The binding site on the ribonuclease VapC from Gammaproteobacteria poses a problem of mixed chemistry. Leucines, a phenylalanine and a valine lie among histidines and side chains of both charges, spread over helices and loops. A binder has to fit this uneven surface while paying for any polar group it takes out of water.

Target sequence: MKYLLDTNICIYLLKHQPKSVLDRFASCHVGEVAISAITWAELLRGLDKYEPKAEFERLRGLLQVLPFDEKTAVCFGEYMKTANHKANFDTLIACHAKAHQLTLVTNNTKDFERYGVSLENWTQA

Starting minibinder, 92 residues: SKKRWLEKLRELQKVADEFFEALQEDPSLLEKIRENPEAESVTFKGYVKFIVYDIDKEEEKPEEYFGDLSEEEIEIAIKELRRILEEYRRRQ

Backbone model:
């Protein structure tokens, strides 16, 4: 397991664009790609808005869905001891990736630089 | 030839659809792709691309999505997915 995708990257996969996201995902090995259960909840909430159910289920079959576990909670608590900002959705996802030594995949790496997590932007060729 | 490449690609799509149906019943089948490490990357690539692309319904050129797969690589993916499906069906 190497990568944790954010919500936007999953939406790009469902929309089939940009092609670079598909190509990069297709170059991974089985079991290397995950999402947070938080991201999964977000996708489920927006399902009717973004994609037909069948494509959503096809994507789900390719991903590991990681529970928000104690290891992640510890990482979040330690980060927040010295943070100079309020926690938000990005904070939770960044700590989830960091606790599991995963690279967070996002189209907006600038928003995540403060967390010290490994970052990749698959929208770049 | 391009005609033969397209025929293999259509065959892969059919096998990928069958694999998806089996995967709904047994999610652990995805891990079976790893049993043959020499074929894993090609098999996963072929399968992943068909969850988002339907060559029967798309107006776009399949070369843009699948042009990085040779006829030989498509055949490898077909054989691996069929092997896993056959084993799964035998256990049913």
């Amino acid at each position: 397991m190497k990568y944790l995708l954010d919500t936007n990257i999953c939406i790009y996969l469902l929309k089939h664009q940009p092609k670079s996201v598909l190509d990069r995902f297709a170059s991974c090995h089985v079991g290397e790609v995950a999402i947070s259960a938080i991201t999964w909840a977000e996708l489920l909430r927006g399902l009717d808005k973004y994609e037909p159910k069948a494509e959503f289920e096809r994507l789900r079959g390719l991903l590991q869905v990681l529970p928000f576990d104690e290891k992640t909670a510890v990482c979040f608590g330690e980060y927040m001891k010295t943070a100079n900002h309020k926690a938000n959705f990005d904070t939770l996802i960044a700590c989830h990736a960091k606790a599991h030594q995963l690279t967070l995949v996002t189209n907006n790496t600038k928003d995540f630089e403060r967390y010290g997590v490994s970052l990749e932007n698959w929208t770049q060729a | 030839s391009k005609k033969r490449w397209l025929e293999k690609l259509r065959e892969l799509q059919k096998v990928a659809d069958e694999f998806f149906e089996a995967l709904q019943e047994d999610p652990s089948l995805l891990e079976k792709i790893r049993e043959n490490p020499e074929a894993e990357s090609v098999t996963f690539k072929g399968y992943v691309k068909f969850i988002v692309y339907d060559i029967d319904k798309e107006e776009e050129k399949p070369e843009e999505y699948f042009g990085d797969l040779s006829e030989e690589e498509i055949e490898i993916a077909i054989k691996e997915l069929r092997r896993i499906l056959e084993e799964y069906r035998r256990r049913q």

All structures and mutation effects here come from computational prediction, not measurement. Each trial mutates the incumbent, the best binder design so far, and is compared with it.

## Trial 1: Val52Leu

Val52, in a binder loop, rests against target His16 and Leu22 and makes a backbone hydrogen bond to His16. Predicted binding with Val52Leu improves, and the variant becomes the incumbent. Leucine keeps the hydrogen bond and the Leu22 contact, and reaches target Phe25, Leu59 and Leu62. Filling more of this nonpolar patch probably outweighs the contacts that binder Leu30 and Phe44 lose with target Leu62.

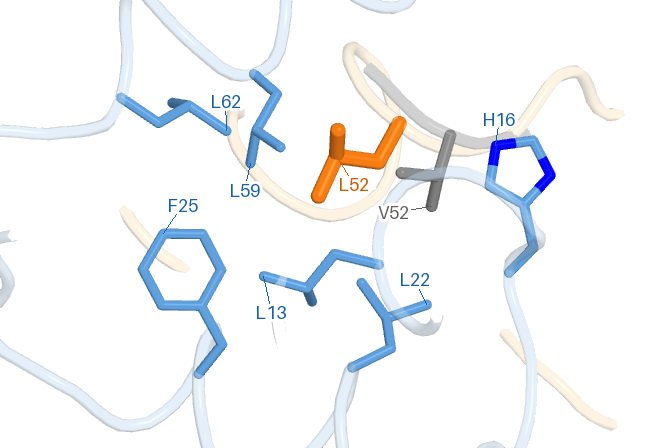
Val52Leu, with the old side chain gray, the new one orange, and target residues including His16, Leu22, Phe25, Leu59 and Leu62 blue. These views use one predicted model apiece and draw its polar contacts as dashes; the text counts only contacts that most of the models share.

## Trial 2: Leu52Tyr

The binder's new Leu52 lies against target Leu22, Phe25, Leu59 and Leu62. The Leu52Tyr substitution greatly reduces predicted affinity for the target, so leucine stays. Tyrosine adds packing with target Leu13 and His16 but loses Leu59, while binder Tyr53 comes away from His16. Its rigid ring and hydroxyl may be too bulky or polar for this space.

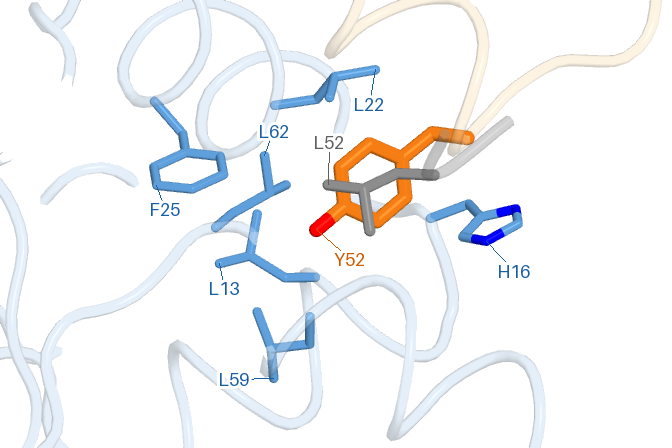
Leu52Tyr among target Leu13, His16, Leu22, Phe25, Leu59 and Leu62.

## Trial 3: Glu31Gln

Glu31, in the binder's second helix, only grazes target Val30, Gly31 and Gln64. Relative to the incumbent, Glu31Gln does essentially nothing to modelled binding and is not kept. Glutamine makes the same marginal contacts, suggesting that charge matters little at this edge.

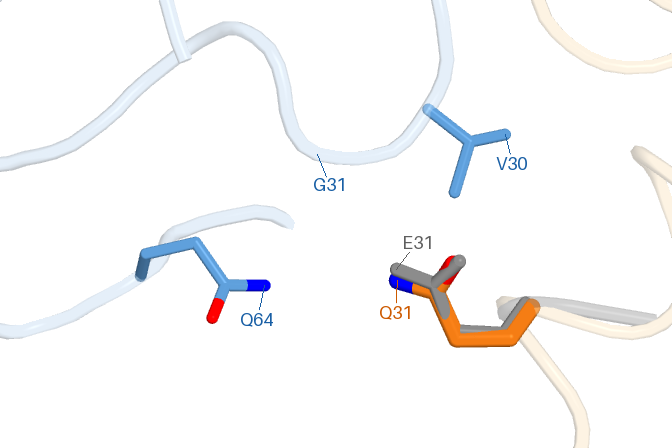
Glu31Gln beside target Val30, Gly31 and Gln64.

## Trial 4: Leu30Thr

Leu30, also in the binder's second helix, leans on target Val30. Computed binding with Leu30Thr worsens sharply, and the incumbent stands. Threonine hardly reaches Val30. The shorter, more polar residue probably covers this nonpolar spot poorly, and its branching near the backbone may also unsettle the helix.

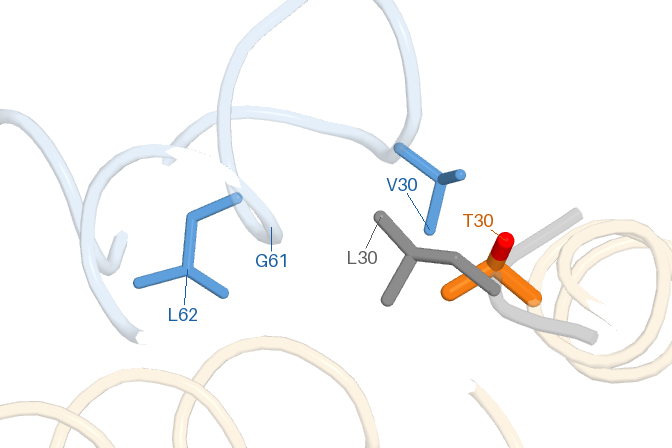
Leu30Thr with target Val30, Gly61 and Leu62.

## Trial 5: Leu23Ser

Leu23, in the binder's first helix, brushes target Gly61. The Leu23Ser substitution is neutral with respect to predicted affinity and is set aside. Serine has no lasting target contact. Binder Glu40 gains a hydrogen bond to the backbone of target Val30, while binder Leu30 loses its packing there. These shifts may cancel, or Leu30 may matter for more than that contact.

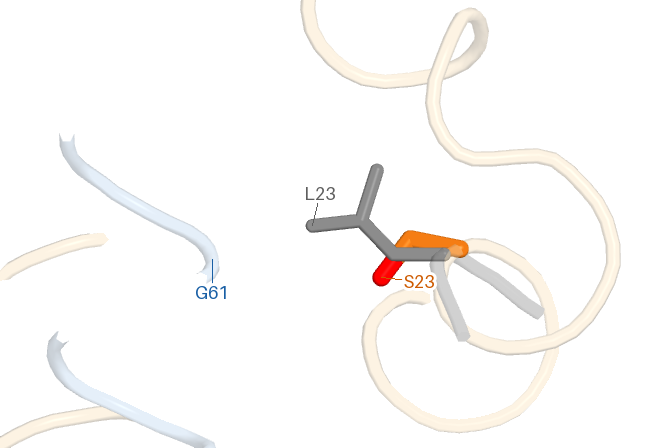
Leu23Ser near target Gly61.

## Trial 6: Tyr65Met

Tyr65, in the binder's fourth helix, lies along target Lys19 and Leu22 and hydrogen-bonds to the backbone of target His16. Predicted binding with Tyr65Met holds, leaving the incumbent in place. Methionine preserves the packing without the hydrogen bond, which suggests that the bond contributes little here.

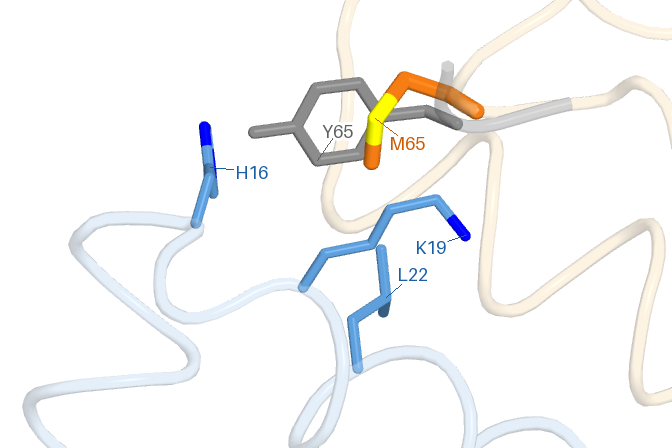
Tyr65Met with target His16, Lys19 and Leu22.

## Trial 7: Tyr47Leu

Tyr47, in the binder's third helix, sits against target Leu62. The Tyr47Leu substitution enhances predicted affinity and is carried forward. Leucine touches the same residue, but the surrounding contacts shift. Binder Phe20 trades target Glu57 for Leu62, binder Leu23 meets target Gly61, and binder Gln24 meets Glu57. Meanwhile binder Leu52 loses its hydrogen bond to target His16 and its packing with target Leu22. The smaller side chain plausibly lets the first helix settle closer to the target.

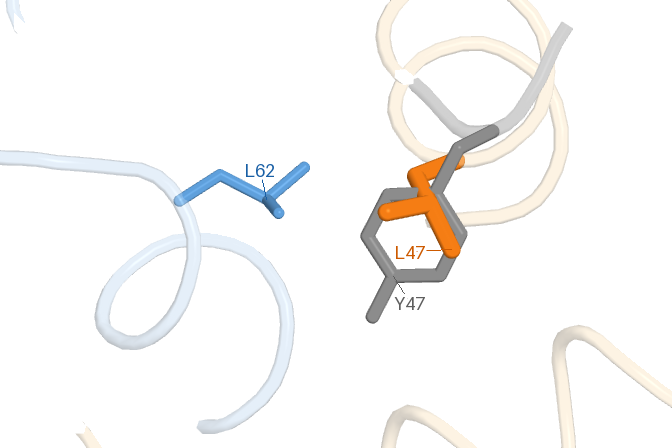
Tyr47Leu beside target Leu62.

## Trial 8: Asp17Gln

Asp17, in the binder's first helix, forms a salt bridge with target Arg58. The Asp17Gln variant leaves modelled binding essentially unchanged and is not adopted. Glutamine hydrogen-bonds to Arg58, and a backbone hydrogen bond to that arginine passes from binder Phe50 to Ile51. A neutral polar partner appears to serve about as well as a charged one.

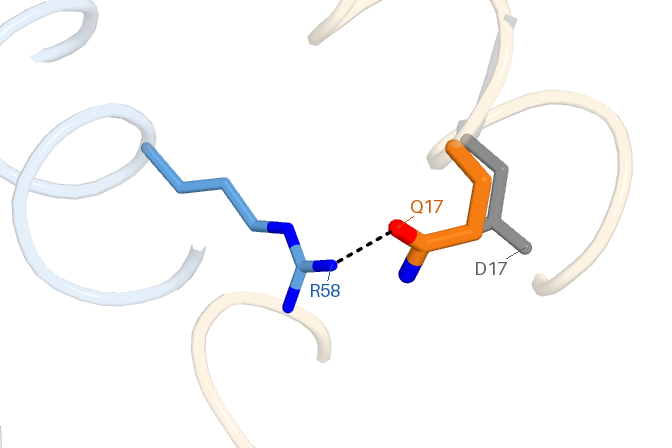
Asp17Gln beside target Arg58.

## Trial 9: Glu60Asp

Glu60, in the binder's fourth helix, makes a salt bridge with target Lys19. Binding with Glu60Asp is expected to hold, and the incumbent remains. The shorter aspartate has no persistent target contact, and binder Asp68 now lies near the like-charged target Asp23. The bridge seems dispensable, perhaps because water competes well for these charges.

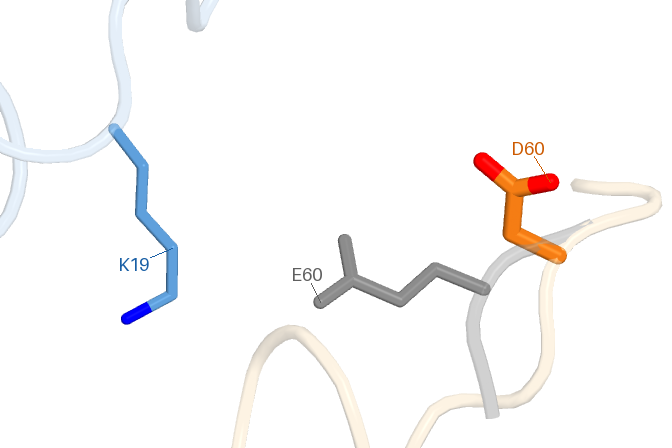
Glu60Asp with target Lys19.

## Trial 10: Phe44Met

Phe44, in the binder's third helix, nestles among target Phe25, Cys28, His29, Val30 and Leu62. The Phe44Met substitution reduces computed affinity, so phenylalanine stays. Of those partners, methionine keeps only Val30, although binder Glu40 picks up packing with His29. A flexible chain apparently cannot span this patch as the broad ring does, despite being hydrophobic.

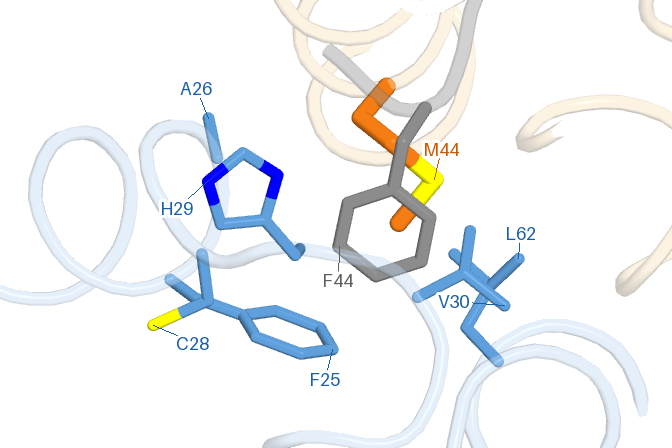
Phe44Met among target Phe25, Ala26, Cys28, His29, Val30 and Leu62.

## Trial 11: Ile51Glu

Ile51, in the binder loop, contacts target Glu55, Arg58, Leu59 and Leu62. Relative to the incumbent, Ile51Glu greatly reduces predicted binding and is dropped. Glutamate keeps all those partners except Glu55 and adds a hydrogen bond to the Leu59 backbone. Elsewhere, binder Phe50 loses its backbone hydrogen bond to Arg58, and binder Glu60 its bridge to target Lys19. The likely cost is stripping water from a carboxylate among leucines, which the new bond cannot repay.

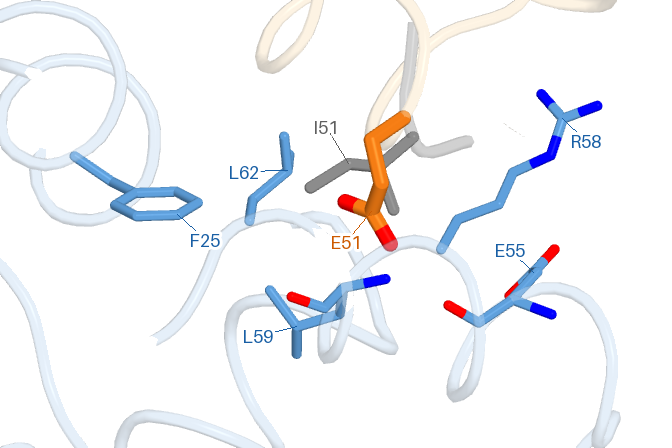
Ile51Glu among target Phe25, Glu55, Arg58, Leu59 and Leu62.

## Trial 12: Phe20Glu

Phe20, in the binder's first helix, covers target Arg58 and Leu62. Modelled binding with Phe20Glu worsens, and the ring is retained. Glutamate still lies against Arg58 and forms a salt bridge with it, but binder Asp17 loses its own. Target Leu62 loses contact with binder positions 20, 44 and 47. The mutation seems to exchange one bridge for another while giving up nonpolar packing.

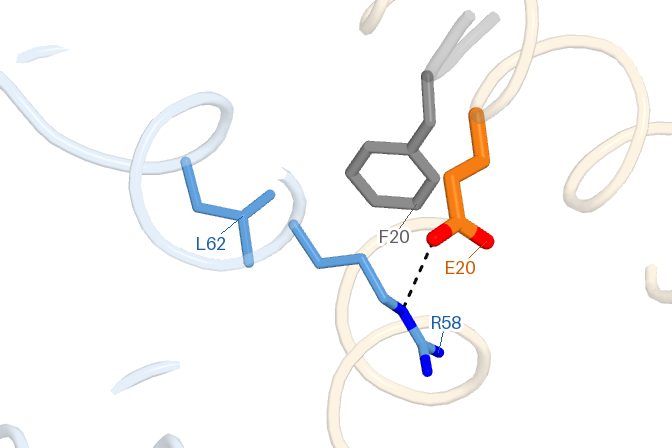
Phe20Glu with target Arg58 and Leu62.

## Trial 13: Phe20Thr + Gln24Arg + Glu40Ser

In the binder's first helix, Phe20 touches target Arg58 and Leu62, and Gln24 touches and hydrogen-bonds to target Glu57. In its third helix, Glu40 rests on target Val30 and hydrogen-bonds to that residue's backbone. Together, Phe20Thr + Gln24Arg + Glu40Ser reduce predicted affinity, and none is kept.

Thr20 retains only Arg58, Arg24 forms a salt bridge with Glu57, and Ser40 has no stable target partner. Binder Phe44 also leaves target Leu62. Poorer coverage of Leu62 may again contribute, but the mutations' separate effects are unresolved.

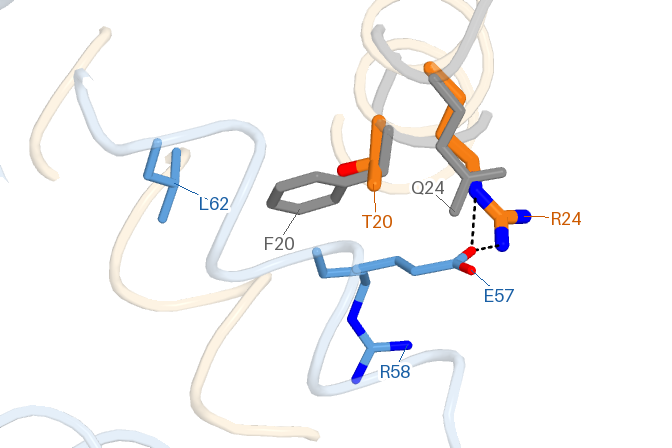
Phe20Thr and Gln24Arg with target Glu57, Arg58 and Leu62.

## Trial 14: Phe44Glu + Lys49Ile + Glu60Gln

Binder Phe44 spans target Phe25, Cys28, His29, Val30 and Leu62. Lys49, on the same helix, skims target Asp23 and Ala26, while binder Glu60 pairs with target Lys19. The Phe44Glu + Lys49Ile + Glu60Gln variant sharply reduces computed binding, and the incumbent stands. The binder cannot be placed reliably on the target, so its new contacts are unknown. A charge in place of Phe44 is the leading suspect, given the Phe44Met result, but this trial does not isolate it.

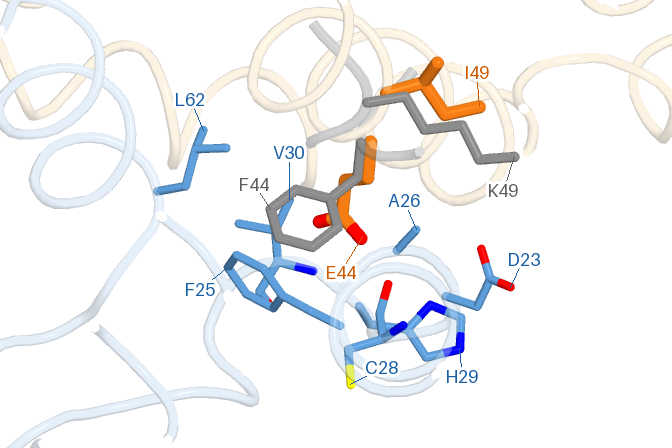
Phe44Glu and Lys49Ile laid onto the incumbent's pose, with target Asp23, Phe25, Ala26, Cys28, His29, Val30 and Leu62.

## Trial 15: Lys45Met

Lys45, in the binder's third helix, makes glancing contact with target Ala26. Predicted binding with Lys45Met holds, and lysine stays. Methionine sits more snugly on Ala26, but covering so small a side chain probably offers little.

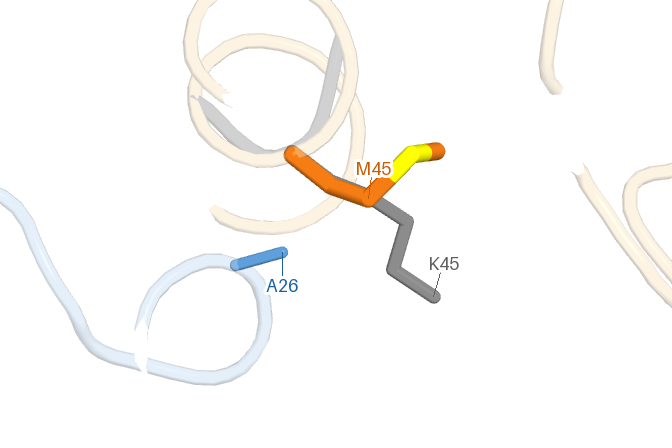
Lys45Met beside target Ala26.

## Trial 16: Leu52Val

In the incumbent, the binder's loop residue Leu52 now contacts target Leu14, Lys15, His16 and Glu55. The Leu52Val substitution enhances modelled affinity and is carried forward. Valine keeps all of these except Lys15. The other shifts do not explain the gain: binder Ile51 loses packing with target Arg58, binder Glu60 and Glu64 lose polar contacts with target Lys19, and like charges draw together.

This reverses the preference in trial 1, and the only sequence difference between the two comparisons is Tyr47Leu. With Leu47 present, position 52 faces a different part of the target, where a smaller side chain may fit more easily.

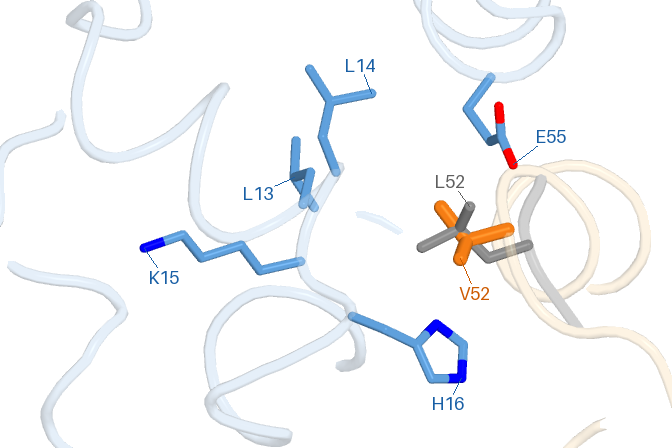
Leu52Val with target Leu13, Leu14, Lys15, His16 and Glu55.

## Trial 17: Val52Ala + Tyr53Phe + Pro62Ala

In the binder loop, Val52 touches target Leu14, His16 and Glu55, and Tyr53 rests on His16. Binder Pro62, in the fourth helix, has no sustained target contact. Relative to the incumbent, Val52Ala + Tyr53Phe + Pro62Ala improves predicted binding, and all three mutations are kept.

Ala52 retains Leu14 and His16, Phe53 only grazes His16, and Ala62 stays off the interface. Binder Ile51 takes over from Phe50 the backbone hydrogen bond to target Arg58, binder Glu58 hydrogen-bonds to His16, and binder Glu64 meets target Lys19. Binder Lys49 and Asp68 also move clear of like charges on the target. The loop and fourth helix may sit more comfortably, though no single mutation can be credited.

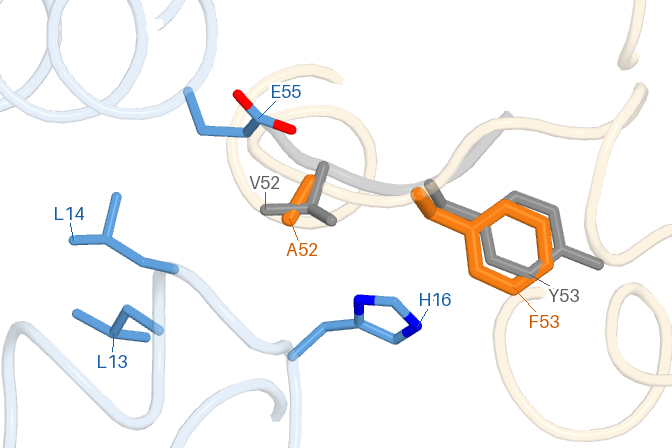
Val52Ala and Tyr53Phe with target Leu13, Leu14, His16 and Glu55.

## The resulting design

The best design overall differs from the start by Tyr47Leu + Val52Ala + Tyr53Phe + Pro62Ala. Its predicted binding is far better, and its interface is modelled with confidence.

Final sequence: SKKRWLEKLRELQKVADEFFEALQEDPSLLEKIRENPEAESVTFKGLVKFIAFDIDKEEEKAEEYFGDLSEEEIEIAIKELRRILEEYRRRQ

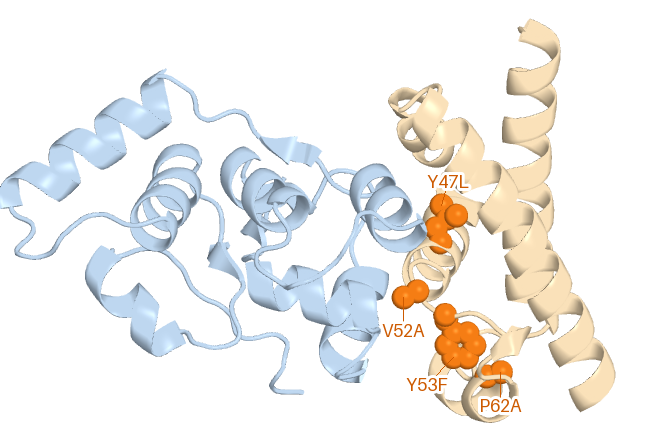
The whole final complex, with the target pale blue, the binder pale orange, and side chains that differ from the start as orange spheres.

The predictions favor a binder that covers target Phe25, Val30, Leu59 and Leu62 with well-fitted nonpolar side chains. On this scaffold, that means aromatic rings at binder positions 20 and 44, leucine at 30 and isoleucine at 51, with leucine preferred to tyrosine at 47. Position 52 favors an aliphatic residue whose size depends on its setting: leucine alongside Tyr47, but valine alongside Leu47, or alanine when combined with Phe53 and Ala62.

The rim is more forgiving in these models. The single mutations at binder positions 17, 23, 31, 45, 60 and 65 change little, even when they remove a salt bridge or hydrogen bond. The predictions argue against putting charged or small polar residues at the main nonpolar positions, replacing the Phe44 ring with a flexible chain, or crowding position 52 with tyrosine. New polar contacts are not expected to make up for disturbing the hydrophobic center of this site.